Side chain substitutions in a minibinder against a bacterial fumarase C C-terminal domain-containing protein

Target sequence: MPNCKDRDCKVSLAPGAVYIAARIIEMFDQPTMAIQALKTANLTVDDFSQAAECDLEILRPYMQALPKGK

Starting binder, 79 residues: SPMSPLRALKILAKDVVDRVKENPDIPPEQIKGQVKFLKTIFENLKEQNEEEEDEEEAEEIEELEKLIEELEEIVEERQ

Predicted complex (target, then binder):
């Protein structure tokens, strides 16, 4: 993710990042931290196609703050 | 905030280790993503705290390093 430049690498590793971001919101009620970390990792909504739906539902109220990607 | 971000990240990393150990079917690629993202957050927090010298913070950093190493070992074992 931070060291991953191609789209296939981002898509394969994004489910783990989305899991962690969802836990930051769920466990600590820190959506700003979760979203900022996703931005720092250069992840966009387009990278989330393989992420677990249950994790995406937790992120969903805040996903508009993420860029949509190219 | 009542809890430091570094302590929160340690609690989260410990929870991830516990869940991964309890669930041998979690694919290594998912754990890899978790590890890389945790490391990204961890490195960012370490940079913010280099300007502050705190014994408690140093202990949290050391514990986080061990937890991340443990996750990396699990990924290696499952590949």
């Amino acid at each position: 993710m931070p060291n991953c430049k191609d789209r296939d690498c981002k898509v394969s590793l994004a489910p783990g990042a989305v899991y962690i971001a969802a836990r930051i919101i769920e466990m600590f009620d820190q959506p700003t931290m979760a979203i900022q970390a996703l931005k720092t990792a250069n992840l966009t909504v387009d990278d989330f196609s393989q992420a677990a739906e249950c994790d995406l539902e937790i992120l969903r109220p805040y996903m508009q703050a993420l860029p949509k990607g190219k | 905030s009542p809890m430091s971000p570094l302590r929160a990240l340690k609690i989260l990393a410990k929870d991830v280790v516990d869940r991964v150990k309890e669930n041998p079917d979690i694919p290594p690629e998912q754990i890899k993503g978790q590890v890389k993202f945790l490391k990204t957050i961890f490195e960012n927090l370490k940079e913010q705290n280099e300007e502050e010298e705190d014994e408690e913070e140093a202990e949290e950093i050391e514990e986080l390093e061990k937890l991340i190493e443990e996750l990396e070992e699990i990924v290696e074992e499952r590949q």

The site is mostly helical and nonpolar. Binder helix 1 lies against target Arg23 and Phe28, while helix 2 covers a patch around target Ala17, Ile20 and Ala37. Every structure and effect described here is computed by a predictive model, and none is measured. Each variant is built on the baseline, the best design so far, and compared with it.

Binder Glu29 rests against target Leu13. Is binding better after E29W, or not?

Result: Not. It is predicted to be far worse. The tryptophan meets target Met1 instead, and binder Arg19 gains target Tyr19. These contacts do not explain so large a drop.

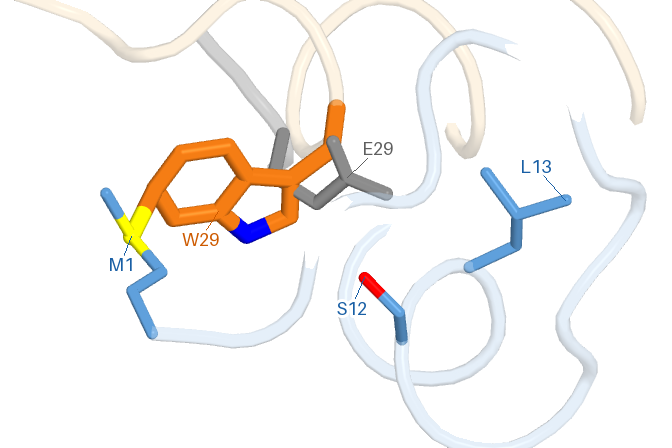
E29W near target Met1, Ser12 and Leu13, with the old side chain gray, the new one orange and target residues blue. Dashes in these pictures mark polar contacts in a single prediction; the text goes by what most predictions agree on, which may be fewer bonds.

Suppose A8K were introduced in helix 1, where the alanine touches target Phe28. What would happen to binding?

Result: It is predicted to improve, and A8K joins the baseline. Lysine keeps the same partner, and its longer hydrocarbon stem may cover the ring better while its charge stays in water.

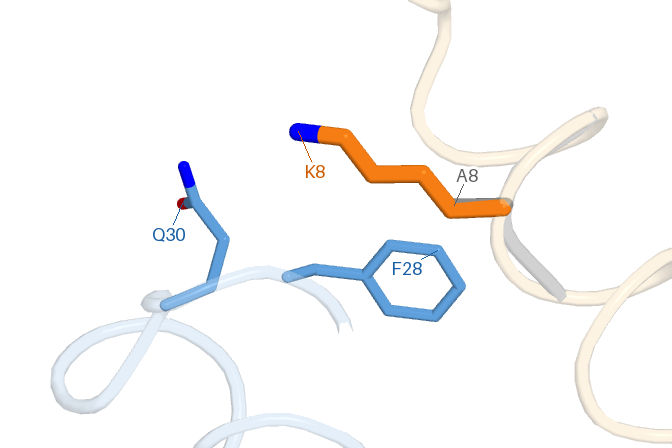
A8K beside target Phe28 and Gln30.

Binder Phe37, in helix 2, nestles among target Ala17, Ile20, Ala21, Ala37, Leu38 and Ala41. Is F37W a gain-of-affinity substitution?

Result: No, predicted affinity falls sharply. Of those target residues, tryptophan retains only Ala17 and Ala41, suggesting that its double ring is too large for the pocket.

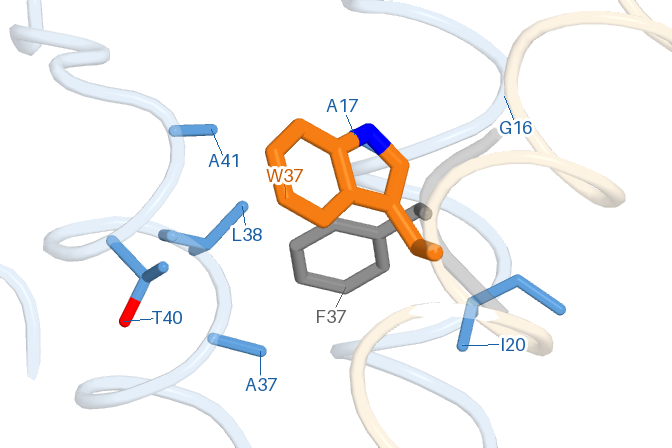
F37W with target Ala17, Ile20, Ala37, Leu38 and Ala41.

Binder Leu38 contacts target Ile20, and binder Ile41 contacts target Ala37. Would swapping the baseline for L38A+I41K improve our hit?

Result: No, a large predicted setback. The binder adopts a different pose, with the new alanine lacking a steady partner and the lysine against target Phe28. Lost nonpolar bulk, added charge or both could be responsible.

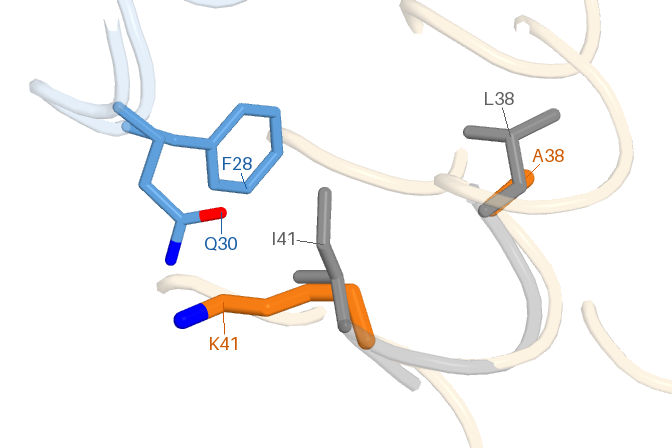
L38A+I41K near target Phe28 and Gln30, with the old binder laid onto the new pose.

Binder Leu12 lies against target Arg23 and Ile24, while binder Gly33 grazes target Leu13, Gly16 and Ala17. Is binding diminished in the L12I+G33F variant?

Result: Yes, greatly, in the prediction. The pose shifts, bringing the isoleucine against target Arg23, Met27 and Phe28 and the phenylalanine against target Ala41. A ring may not fit where glycine sat, though neither substitution is tested alone.

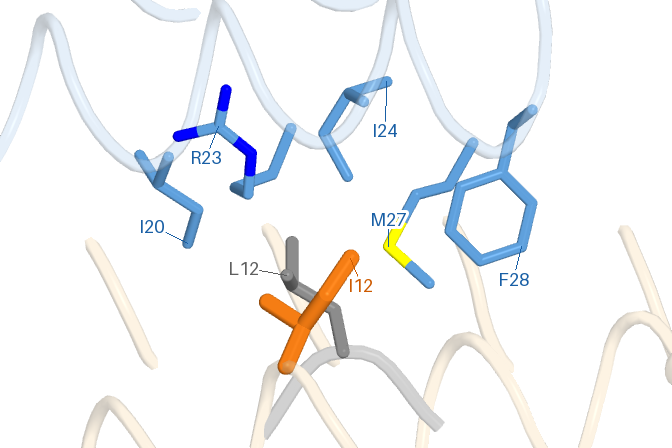
L12I with target Arg23, Ile24, Met27 and Phe28.

Binder Phe37 fills the nonpolar pocket, whereas binder Asn44 has no consistent target partner. Is binding better after F37Y+N44G, or not?

Result: Not. Modelled binding is worse. Tyrosine stays in the pocket and hydrogen bonds to the backbone of target Ala34. That bond may not repay the cost of burying a hydroxyl, and glycine may also loosen the helix.

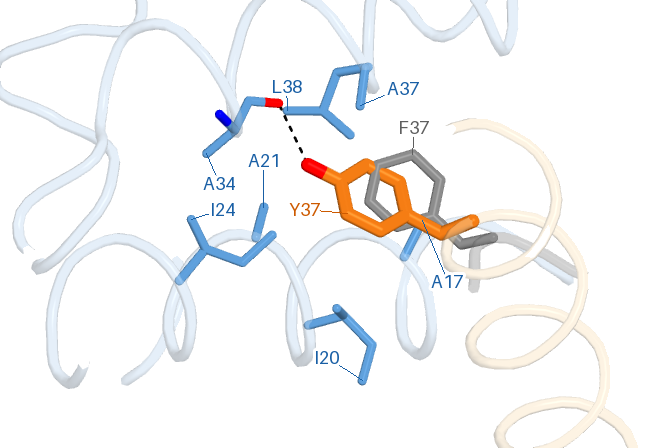
F37Y among target Ile20, Ile24, Ala34 and Leu38.

Binder Gln34 lies across target Gly16, Tyr19 and Ile20, and binder Ile41 meets target Ala37. Suppose Q34F+I41M were introduced. What would happen?

Result: Binding is expected to weaken greatly. Phenylalanine keeps the glutamine's partners and methionine adds target Ile24 and Met33, but binder Glu29 loses target Ser12 and Leu13. The new side chains may alter how helix 2 sits.

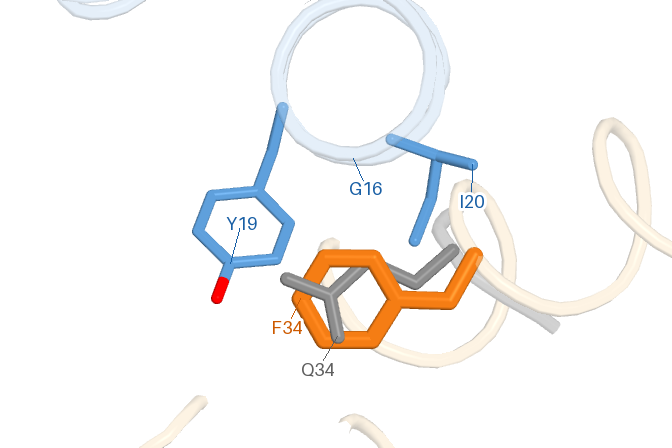
Q34F beside target Gly16, Tyr19 and Ile20.

Binder Leu12 touches target Arg23 and Ile24, and binder Lys32 touches target Leu13. Does L12Q+K32R bring a gain of affinity?

Result: No, computed affinity is far lower, and the binder cannot be placed reliably. A polar group at position 12 is a plausible cause, but there are no dependable contacts to judge by.

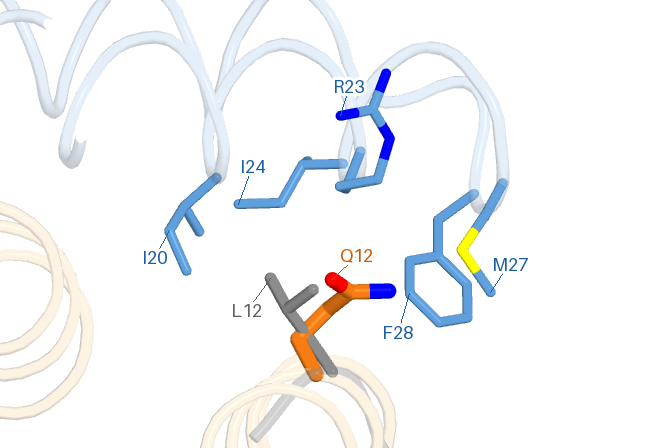
L12Q with target Ile20, Arg23, Ile24, Met27 and Phe28.

Would swapping the baseline for K32M, which replaces the lysine resting on target Leu13, improve our hit?

Result: No, the prediction is a lateral change, and the baseline stays. Methionine keeps the same partner. Binder Glu29 loses its contacts, including a hydrogen bond to target Ser12, which suggests that this bond is dispensable.

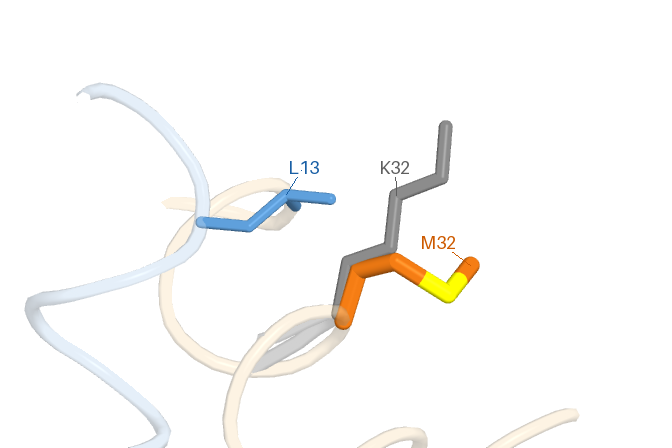
K32M beside target Leu13.

Binder Lys8 leans on target Phe28. Is binding diminished in the K8F variant?

Result: Yes, predicted binding is much diminished. The ring reaches target Ile24, Phe28 and Met33, while binder Leu12 loses target Arg23 and binder Lys32 loses target Leu13. Accommodating a rigid ring here may disturb packing elsewhere.

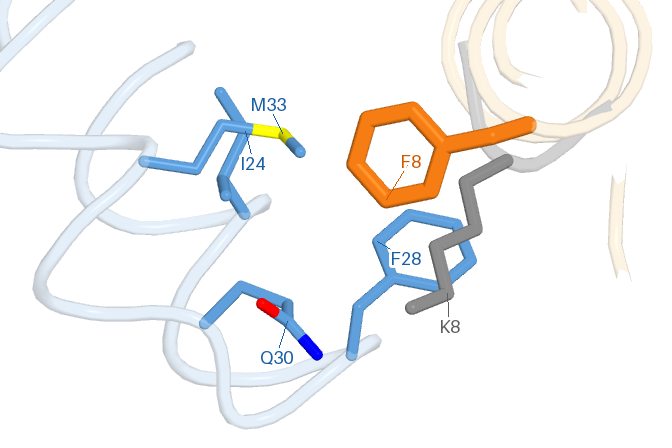
K8F with target Ile24, Phe28, Gln30 and Met33.

Binder Gln30 brushes target Gly16 and Tyr19, and binder Phe37 occupies the pocket. Is binding better after Q30R+F37Y, or not?

Result: Not. It is computed to be worse. Arginine only skims target Pro15 and Gly16, while tyrosine again bonds to the backbone of target Ala34. Both Tyr37 variants fall behind, which points to the buried hydroxyl without isolating it.

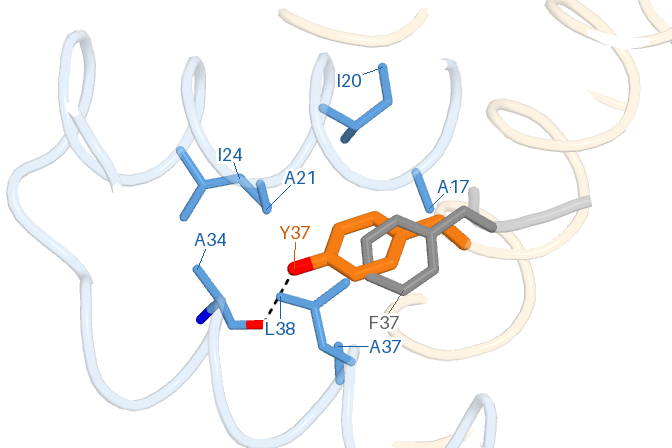
F37Y with target Ala17, Ile20, Ile24 and Ala34.

Binder Gly33 sits lightly over target Leu13, Gly16 and Ala17, and binder Lys36 just reaches target Met1 and Leu13. Suppose G33M+K36R were introduced. What would happen?

Result: Binding is predicted to weaken severely. The pose shifts, with methionine against target Leu13, Ala17 and Ala41 and arginine grazing target Thr40 and Ala41. As in the variant carrying G33F, bulk at position 33 may displace the helix.

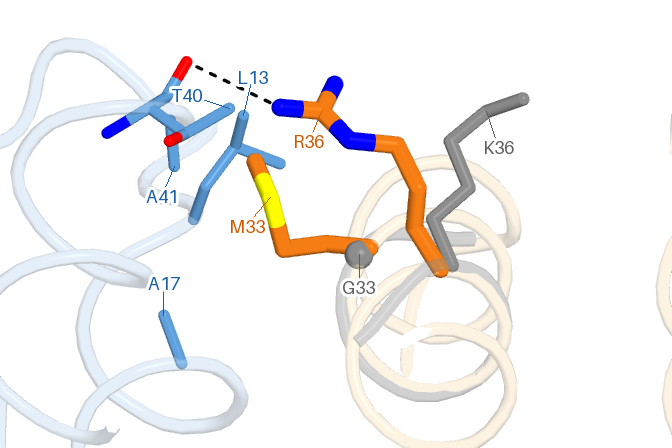
G33M+K36R near target Leu13, Ala17, Thr40 and Ala41, with the old binder laid onto the new pose.

Binder Leu12 covers target Arg23 and Ile24, and binder Phe37 sits in the pocket beside target Ile20. Is L12E+F37R a gain-of-affinity pair?

Result: No, predicted affinity drops steeply, and no reliable binding arrangement emerges. Both substitutions put charge on largely nonpolar surface, where shedding water is probably too costly.

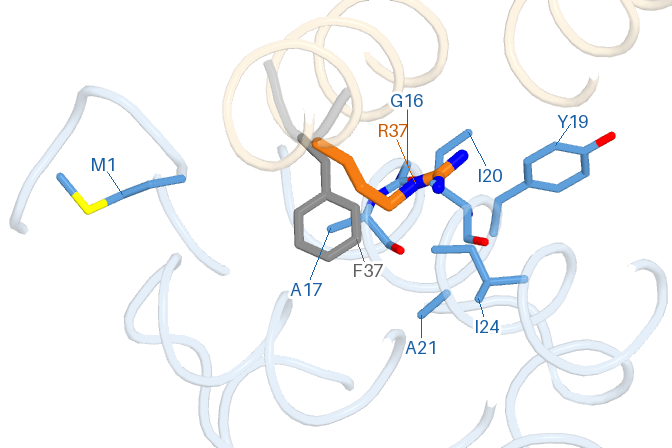
F37R near target Ala17, Ile20, Ala21 and Ile24, with the variant laid onto the baseline's pose.

Binder Lys32 contacts target Leu13, while binder Lys36 only brushes target Met1 and Leu13. Would swapping the baseline for K32L+K36L improve our hit?

Result: Yes, a predicted improvement, and both substitutions are carried forward. Binder Leu32 keeps target Leu13, binder Leu36 meets target Pro2, and binder Phe37 gains target Met1. The leucines probably suit this nonpolar edge better than charged lysines, though their separate shares are unknown.

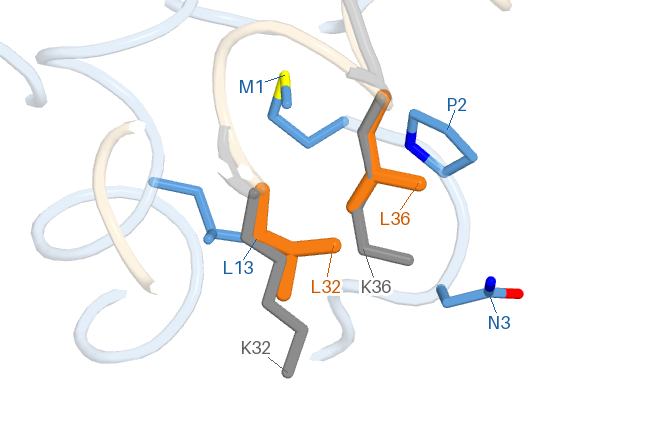
K32L+K36L with target Met1, Pro2, Asn3 and Leu13.

Binder Gln30 grazes target Gly16, and binder Leu38 rests on target Ile20. Is binding diminished in the Q30D+L38M variant?

Result: No, modelled binding is about the same, and the baseline stays. Aspartate remains peripheral, and methionine keeps target Ile20, apparently serving as well as the similarly sized leucine.

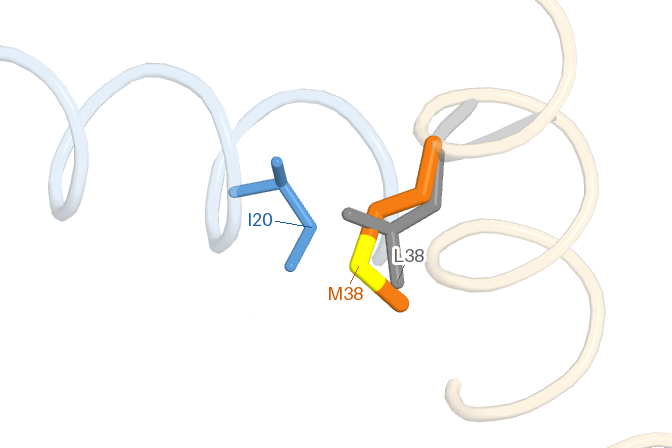
L38M beside target Ile20.

In helix 1, binder Asp15 lightly touches target Tyr19, and binder Val16 skims target Tyr19 and Ile20. Is binding better after D15N+V16K, or not?

Result: Not. The prediction is far worse. Asparagine brushes target Met27, lysine brushes target Tyr19, and binder Leu32 loses target Leu13. Such faint contacts explain little, though the changed charge or the loss of valine's packing could matter.

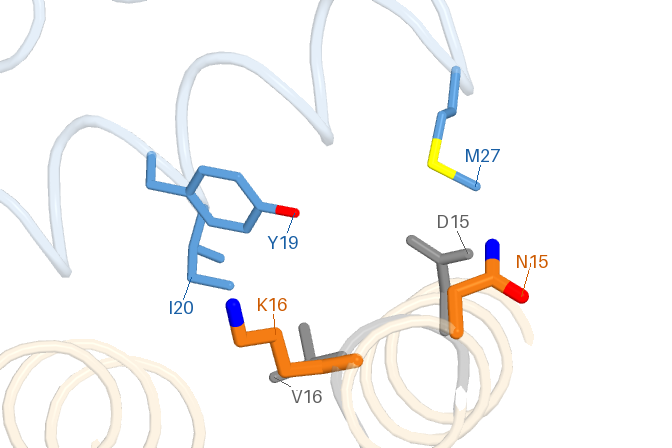
D15N+V16K near target Tyr19, Ile20 and Met27.

Suppose I41T replaced the binder isoleucine that contacts target Ala37. What would happen to binding?

Result: Little change is predicted, so the baseline stays. The threonine meets target Met33, and binder Asn44 hydrogen bonds to target Thr40. These gains may offset the packing that binder Leu12 loses with target Ile24 and binder Phe37 with target Met1.

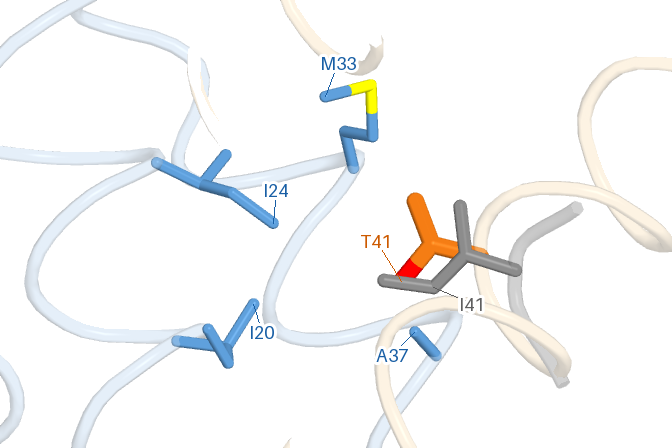
I41T with target Ile20, Ile24, Met33 and Ala37.

Binder Gln34 spans target Gly16, Tyr19 and Ile20. Is Q34Y a gain-of-affinity substitution?

Result: No, it reduces predicted affinity. Tyrosine keeps those partners, but binder Phe37 loses target Met1 and Ala41. A ring one helical turn away may hinder its seating in the pocket.

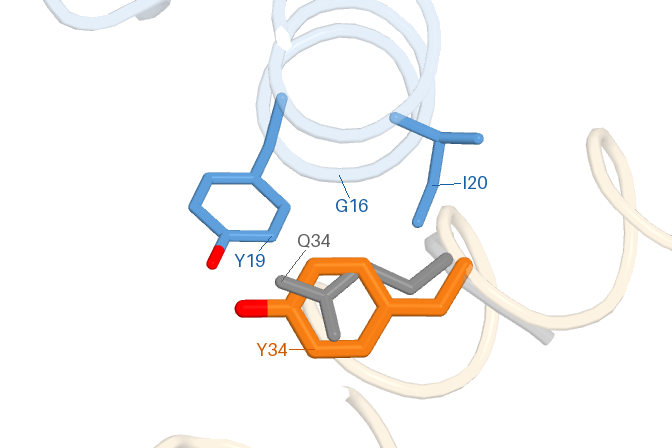
Q34Y beside target Gly16, Tyr19 and Ile20.

The best design overall is A8K+K32L+K36L, which has a confidently modelled interface and is predicted to bind far better than the start.

Final sequence: SPMSPLRKLKILAKDVVDRVKENPDIPPEQILGQVLFLKTIFENLKEQNEEEEDEEEAEEIEELEKLIEELEEIVEERQ

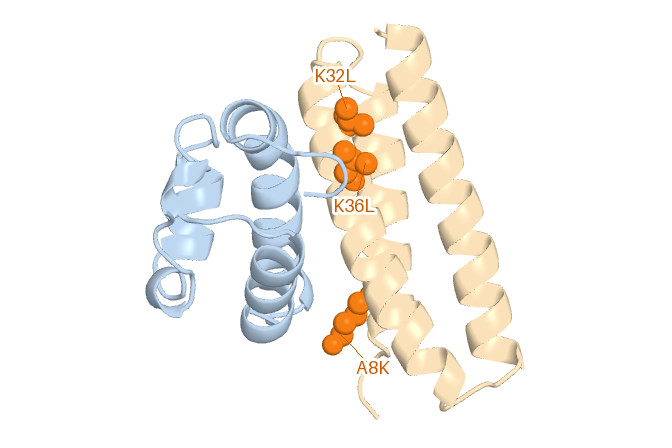
The final complex, with the target pale blue, the binder pale orange and the side chains changed by A8K+K32L+K36L as orange spheres.

What does this target want from a binder? The predictions favor a nonpolar center, with binder Phe37 in the pocket, Leu12 against target Arg23 and Ile24, and leucine or methionine at position 38 over target Ile20. At the edges they favor binder Lys8 and Ile11 on target Phe28, and leucines at 32 and 36 against target Leu13 and Pro2. Binder Gly33, Gln34 and Glu29 are best kept, as is the Asp15 and Val16 pair, while position 30 accepts aspartate and 41 accepts threonine.

The predictions disfavor tryptophan at binder positions 29 and 37, phenylalanine at 8 and tyrosine at 34. Paired substitutions also argue, less directly, against bulk at 33 and against polar or charged groups at 12 and 37.